Substitutions in an antibody Fv modelled against quinol monooxygenase YgiN

The starting design was an antibody Fv that sat across a largely helical face of YgiN, a quinol monooxygenase from Alphaproteobacteria. Every structure and binding outcome described here was computed rather than measured.

Target sequence: MFTLTAILRAKPGHEDKVKAALLKVGAFAREQEPDTAGFFVSQSAEDARVFVTHERFADQAAMDRHNQGAGSKGFFAEAGDLLDGPVTVVTGPEIFEK

Starting design: VH: QVQLPESGPRLVKPSETLSLTCSVSGESKDIKAHFWTWIRQHPGKGLEWIGNILYKVYLNYSPSLKTRLTISIDTSKNQFYLRLNSATAADTAVYYCARDRDVDKDEDDDDDDEGVWGQGTTVTVSS VL: DIVMTQSPLSLPVTPGEPASISCRSSQSVQRLIFGYGLDWYLQKPGQSPQLLIYLASRRDSGVPDRFSGSGSGTYFTLKISRVEAEDVGVYYCMQDFKIPETFGQGTKVEIK

Here is the predicted structure of the unmutated complex.
Amino acid sequence: MFTLTAILRAKPGHEDKVKAALLKVGAFAREQEPDTAGFFVSQSAEDARVFVTHERFADQAAMDRHNQGAGSKGFFAEAGDLLDGPVTVVTGPEIFEK
Amino acid sequence: QVQLPESGPRLVKPSETLSLTCSVSGESKDIKAHFWTWIRQHPGKGLEWIGNILYKVYLNYSPSLKTRLTISIDTSKNQFYLRLNSATAADTAVYYCARDRDVDKDEDDDDDDEGVWGQGTTVTVSS
Amino acid sequence: DIVMTQSPLSLPVTPGEPASISCRSSQSVQRLIFGYGLDWYLQKPGQSPQLLIYLASRRDSGVPDRFSGSGSGTYFTLKISRVEAEDVGVYYCMQDFKIPETFGQGTKVEIK
Repeated sequence: MFTLTAILRAKPGHEDKVKAALLKVGAFAREQEPDTAGFFVSQSAEDARVFVTHERFADQAAMDRHNQGAGSKGFFAEAGDLLDGPVTVVTGPEIFEK
Repeated sequence: QVQLPESGPRLVKPSETLSLTCSVSGESKDIKAHFWTWIRQHPGKGLEWIGNILYKVYLNYSPSLKTRLTISIDTSKNQFYLRLNSATAADTAVYYCARDRDVDKDEDDDDDDEGVWGQGTTVTVSS
Repeated sequence: DIVMTQSPLSLPVTPGEPASISCRSSQSVQRLIFGYGLDWYLQKPGQSPQLLIYLASRRDSGVPDRFSGSGSGTYFTLKISRVEAEDVGVYYCMQDFKIPETFGQGTKVEIK
């Protein structure tokens, strides 16, 4: 498995809109992205504006398809201006799974 | 190959509704996985984005047309639609439908990563 | 709305010459690690537009390698290394980063 972890911060007062947009990406991936093996979204307990995604892909090509696909395009079109600062992204092979 | 023929009345009277259909044919597999877009081009002018739809996920309209505009999709017929109410002469244009491109670096099917436009249909709004 | 500004608006060329078209956006059209929401189209006389370049620098299938795209942030360039007669038409840049999606005014490339 190849993975992507992203940390997103909503602008103040836009937490619910960013959350809803992330859930749309997840629903689209579940229904239309068979090569996206997992799409996990959490909201920080310490700062409700902060969201973390952990995404699991069959390989790096599957990650590229997700990143360049309609779900991702729609997310940035809807929520890109609602983010506070840059998105942190880390990618790499999955080295352990329980 | 995906083909996107546009169809509908070519002459529309002022105040009536402009209605167009885009039929998705060829090797298209799942209409639900792509954005489908309407664009128009006024005589002698550049391109204007009208709106797009991603089945059950996103529906987006150009703000200048939003109050008169409906875009919809019928996945069972592989068709998507443009409806523009209260037409005026300013709506005279060539109307295109298009599939947004996807990126697919590892697949042999070139249609999956290609932006596809229909041939366009001219609609004239005149008394 | 993001305003896309092309330069030049008219570009007379001689076959075999290089050509360059610029596109400036009124704000960044960066999709972070996913590339830029910036495409280039060619509309040949009497035809519908056809995609040349997507994500600022990727050639669409079947597009000759004499076409190249580059740029970042708010400034993008389409280059044709050696213009051929079949390359005449109107070139448009387009951003799909924000709603509404918007096109540049077009650059008419024609033989001198």

Numbering is sequential along each chain. Antibody residues are marked heavy or light, and unmarked residues belong to the target.

In the starting model, heavy Phe35 lay against Ala70, Lys73 and Gly74, while heavy Asp100, light Asp96 and light Glu101 formed salt bridges with Lys73. From CDR-H2, heavy Leu54, Val57 and Tyr58 covered a surface that included Lys24, Phe28 and Gly74. On the other side, CDR-L1 rested on Phe76, Val87 and Val89.

1. Light Arg31Glu was expected to reduce affinity relative to the starting design. The arginine, in CDR-L1, had lain against both Lys73 and Phe76, whereas the glutamate kept only Phe76. An acid might seem the natural neighbour for a lysine, but no salt bridge formed, and Lys73 already had acidic partners. The arginine's reach probably mattered more than any repulsion from the lysine.

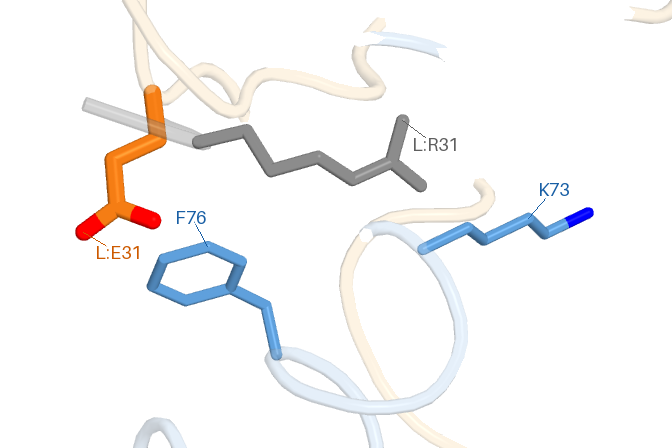
Light Arg31Glu beside Lys73 and Phe76, with the old side chain in gray, the new one in orange and target residues in blue. Throughout, dashed lines are the polar contacts of just the one model drawn; a bond that most other predictions lack is treated as absent in the text.

2. Light Lys98Arg came out about level with the starting design in the prediction and was not kept. This CDR-L3 position retained its salt bridge to Asp81, and the arginine added packing on Gly80 and Asp81 and hydrogen bonds to the backbone of Phe76 and Gly80. The additions brought no clear gain, suggesting that either basic residue would serve.

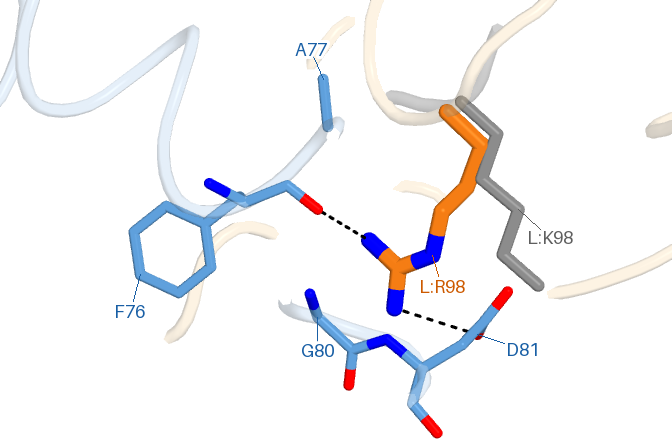
Light Lys98Arg with target Phe76, Ala77, Gly80 and Asp81.

3. Light Leu32Met was expected to leave affinity essentially unchanged, so the leucine stayed. The methionine still touched Phe76 but exchanged Val87 for Val89. This part of CDR-L1 apparently accepted one nonpolar contact in place of another.

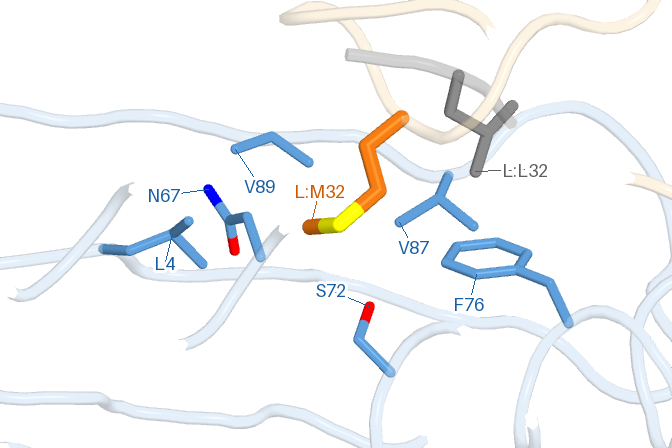
Light Leu32Met among target Phe76, Val87 and Val89.

4. The heavy Asn52Gly + heavy Val103Leu mutant was expected to be a weaker binder than the starting design. Heavy Asn52, in CDR-H2, had only grazed Lys73, and the glycine made no lasting contact. In CDR-H3, the larger leucine met Arg65 where the valine had met Gln68, and light Phe34 lost its backbone hydrogen bond to Gln68. A poorer fit around Gln68 or a looser CDR-H2 could have been responsible, but the substitutions were not separated.

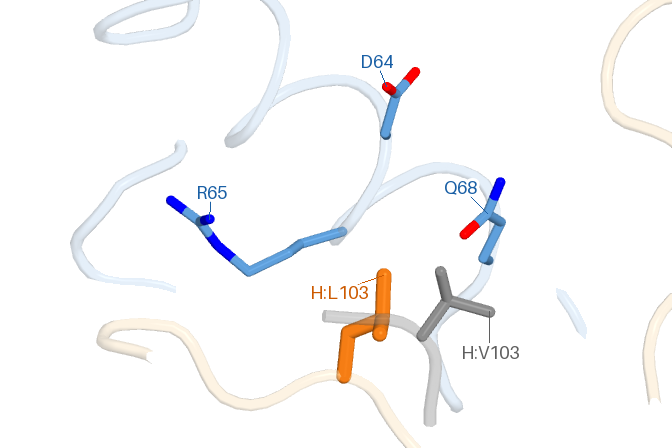
Heavy Val103Leu near target Asp64, Arg65 and Gln68.

5. Heavy Tyr58Pro came out far behind the starting design in the prediction. The tyrosine had reached from CDR-H2 to Lys24, Gly74 and Glu78 and made a hydrogen bond to the backbone of Phe75. With proline, the complex could not be placed reliably. Proline has neither the reach nor the hydroxyl, and it may also have distorted the loop.

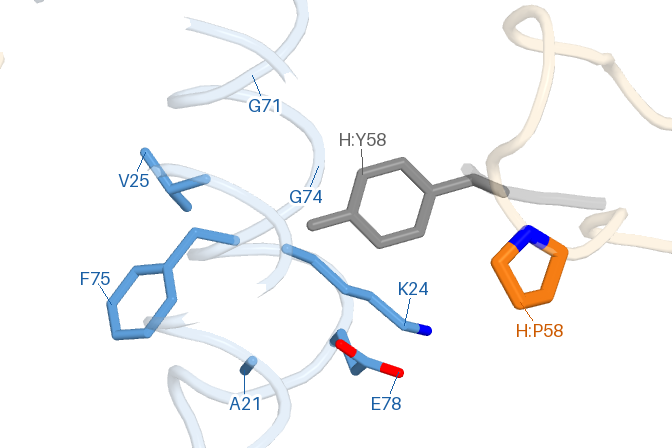
Heavy Tyr58Pro laid onto the earlier design's pose, with target Lys24, Gly74, Phe75 and Glu78.

6. Heavy Asp104Gln + heavy Asp106Pro was expected to enhance affinity, and this mutant became the running best. Both aspartates had only brushed Arg65. Their replacements did little more, with the glutamine also skimming Gln68, while light Ile99 gained a contact with Ala77. These small changes hardly explained the result. Removing charge from the very acidic CDR-H3 may have eased repulsion, or the proline may have steadied the loop, but neither substitution could be credited alone.

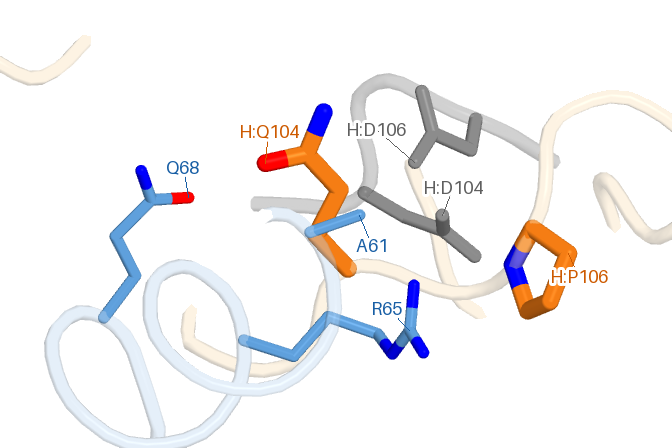
Heavy Asp104Gln and heavy Asp106Pro near target Ala61, Arg65 and Gln68.

7. Light Phe34Glu + light Arg58His was expected to bind more weakly than the running best. The phenylalanine in CDR-L1 had nestled against Leu4, Asn67 and Phe76. Glutamate gave up that packing and brought a negative charge close to Asp64. In CDR-L2, histidine lost the arginine's hydrogen bond to Gln68. Either change could have accounted for the decline.

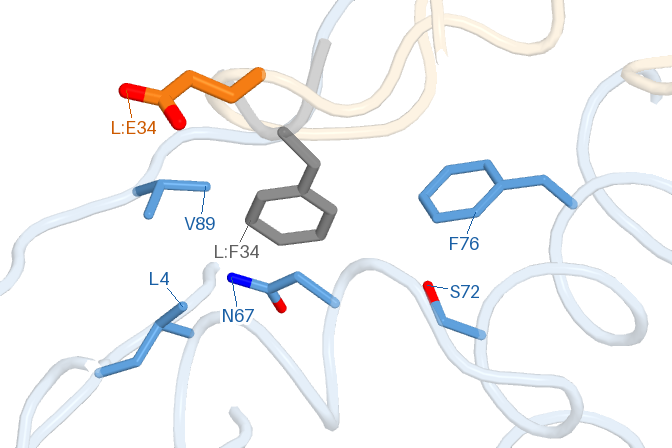
Light Phe34Glu with target Leu4, Asn67 and Phe76.

8. Light Ile33Leu fell behind the running best in the prediction. Both isomers rested on Val89, in a target strand, so the contacts offered no explanation. Isoleucine's branch close to the backbone may have suited the shape of CDR-L1 better.

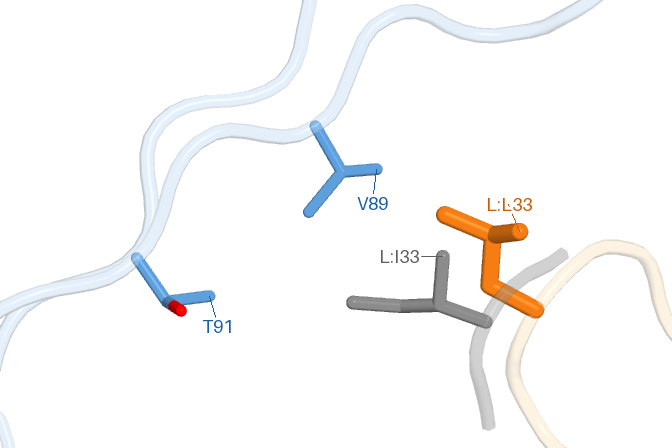
Light Ile33Leu beside target Val89 and Thr91.

9. Light Arg31Met was expected to reduce affinity compared with the running best. Methionine held on to neither Lys73 nor Phe76. Since a neutral chain and an acidic one had now both fared worse, the site seemed to favor arginine's length and flat guanidinium group, which can lie against an aromatic ring.

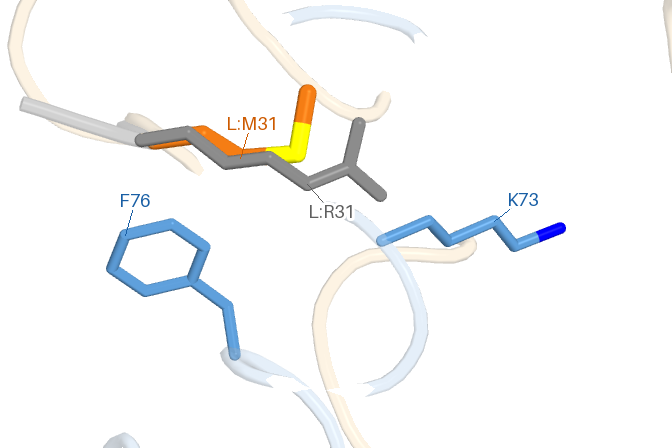
Light Arg31Met with target Lys73 and Phe76.

10. Heavy Tyr58Leu was expected to be a weaker binder than the running best. Leucine still touched Gly74 and Glu78 but lost Lys24 and the hydrogen bond to the Phe75 backbone. Nonpolar bulk alone apparently could not replace a long aromatic side chain with a polar tip.

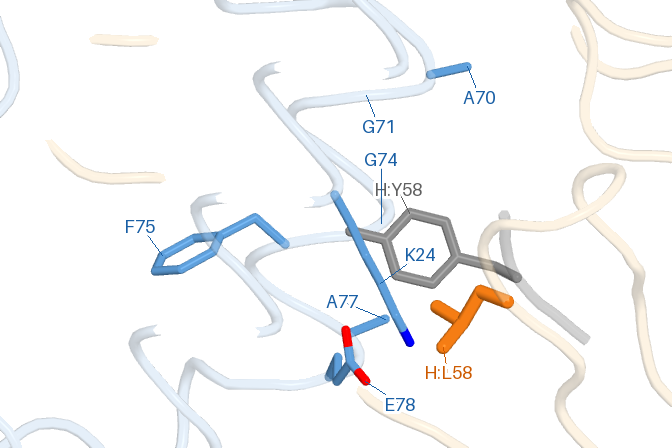
Heavy Tyr58Leu with target Lys24, Gly74, Phe75 and Glu78.

11. Heavy Asn60Leu came out ahead in the prediction and, added to heavy Gln104 and Pro106, gave the new running best. The asparagine in CDR-H2 had made no persistent target contact, and the leucine only just reached Ala77. Nearby, however, heavy Tyr58 gained packing against Gly71 and Phe75. The benefit may therefore have been indirect, with the leucine helping to seat the tyrosine.

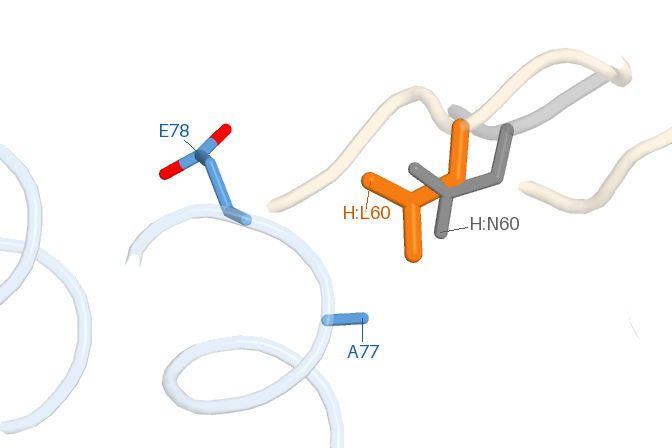
Heavy Asn60Leu near target Ala77 and Glu78.

12. Heavy Phe35Trp + heavy Tyr58Arg was expected to reduce affinity sharply against the running best. Locally, both residues looked well connected. The tryptophan in CDR-H1 kept the phenylalanine's contacts and added a hydrogen bond to the Ala70 backbone. The arginine formed a salt bridge with Glu78 and bonded to the backbone of Ala21, Gly71 and Gly74, though no longer to Phe75. Elsewhere, contacts present in the running best disappeared: heavy Val57 lost its backbone hydrogen bond to Lys24, and heavy Gln104 left Phe28 and Glu33. The new polar interactions may have come at the expense of the wider fit.

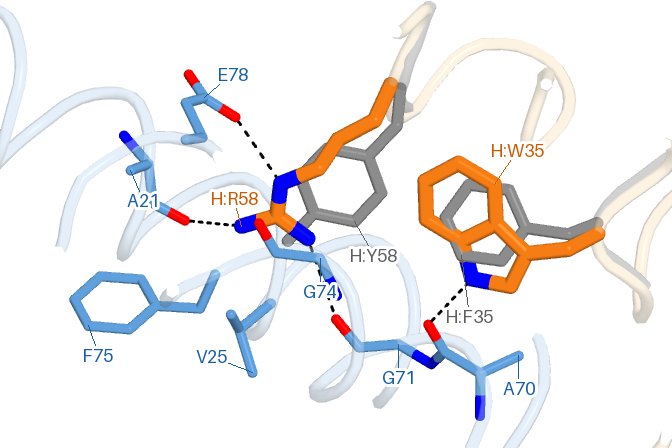
Heavy Tyr58Arg and heavy Phe35Trp with target Ala21, Ala70, Gly71, Gly74, Phe75 and Glu78.

13. Light Ile33Tyr + light Ile99Leu came out behind the running best in the prediction. The tyrosine still lay on Val89 and the CDR-L3 leucine on Ala77, but heavy Gln104 lost its packing on Glu33 and its hydrogen bond to the Ala70 backbone. The result was consistent with a preference for isoleucine at light position 33, although the paired substitution left the cause open.

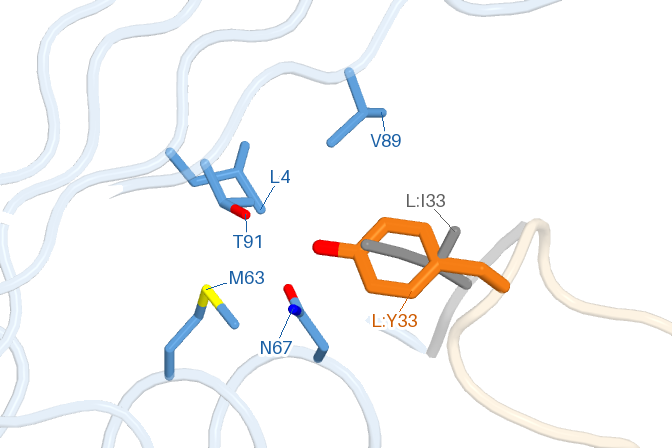
Light Ile33Tyr near target Leu4, Asn67, Val89 and Thr91.

14. Heavy Tyr58Arg + heavy Pro106Lys was expected to be a much weaker binder than the running best. The lysine kept the proline's contact with Arg65 and added a salt bridge to Asp35. The arginine again paired with Glu78, but its charge sat close to that of Lys24. Heavy Val57 and heavy Gln104 lost their hydrogen bonds to Lys24 and Ala70, respectively. The arginine, shared with mutant 12, was the likeliest source of both large drops, though it was never tested alone.

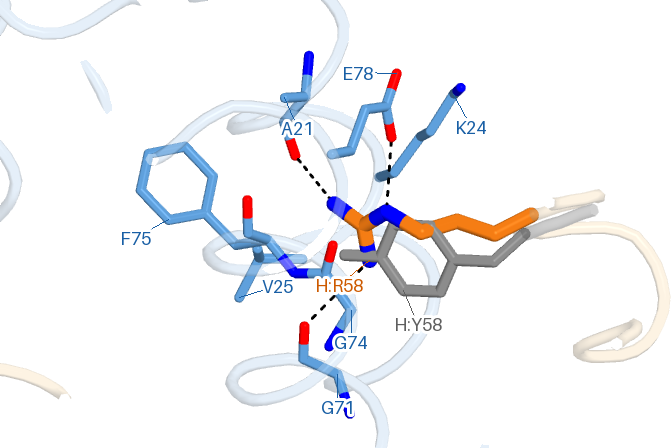
Heavy Tyr58Arg with target Ala21, Lys24, Gly71, Gly74, Phe75 and Glu78.

15. Heavy Phe35Ile + heavy Asp100Glu landed far behind the running best in the prediction. The glutamate in CDR-H3 preserved the salt bridge to Lys73, but the isoleucine reached only Ala70, giving up Lys73 and Gly74. Heavy Val57 and Tyr58 also lost their packing on Lys24, and the tyrosine lost its hydrogen bond to the Gly71 backbone. A flat ring probably suited the helix surface exposed by the glycine, although the longer acid may have contributed to the loss.

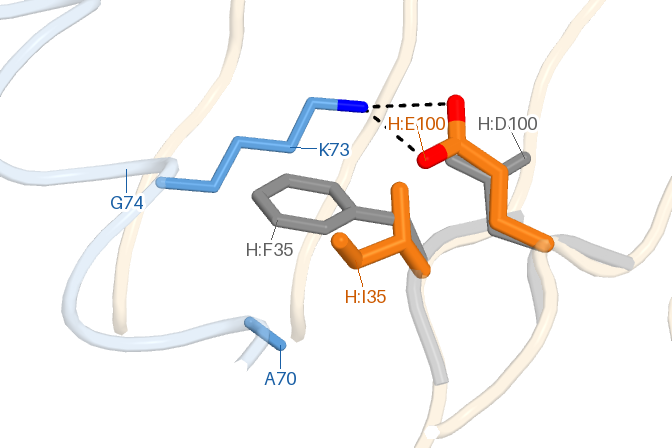
Heavy Phe35Ile and heavy Asp100Glu with target Ala70, Lys73 and Gly74.

The best design overall was mutant 11, carrying heavy Asn60Leu + Asp104Gln + Asp106Pro. It came out far ahead of the starting design in the prediction, with a confidently modelled interface.

Final design: VH: QVQLPESGPRLVKPSETLSLTCSVSGESKDIKAHFWTWIRQHPGKGLEWIGNILYKVYLLYSPSLKTRLTISIDTSKNQFYLRLNSATAADTAVYYCARDRDVQKPEDDDDDDEGVWGQGTTVTVSS VL: DIVMTQSPLSLPVTPGEPASISCRSSQSVQRLIFGYGLDWYLQKPGQSPQLLIYLASRRDSGVPDRFSGSGSGTYFTLKISRVEAEDVGVYYCMQDFKIPETFGQGTKVEIK

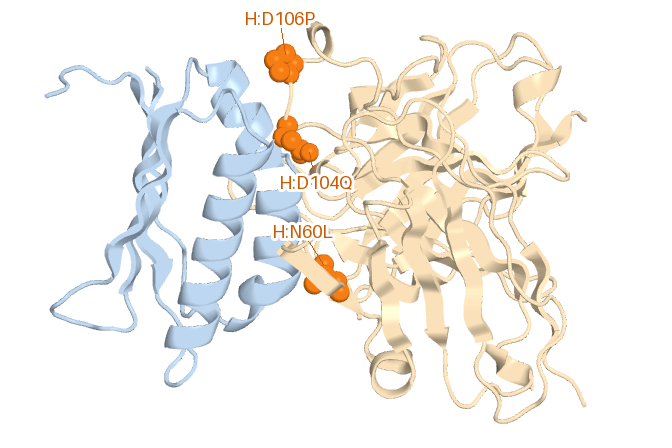
The whole final complex, with the target in pale blue, the binder in pale orange and the side chains that differ from the start as orange spheres.

The predictions favored a binder that covered the target helix from Ala70 to Glu78 with aromatic side chains. Tyrosine at heavy 58 had the clearest support, lying across Gly71 and Gly74 and bonding to the target backbone, with phenylalanine at heavy 35 alongside. Acids at heavy 100, light 96 and light 101 surrounded Lys73 in the final model, though their removal was never tested. Around Phe76 and Val89, the preferred light residues were arginine at 31, leucine or methionine at 32, isoleucine at 33 and phenylalanine at 34. Light Arg58 supplied a hydrogen bond to Gln68, and either lysine or arginine at light 98 suited Asp81.

The predicted gains came from positions that had scarcely touched the target, with leucine at heavy 60 and the neutral pair of heavy Gln104 and Pro106. The models argued against replacing the central aromatics or light Arg31, and suggested keeping acids away from Asp64 and positive charge away from Lys24. Extra hydrogen bonds and salt bridges did not by themselves improve predicted binding, least of all when neighbouring contacts were lost.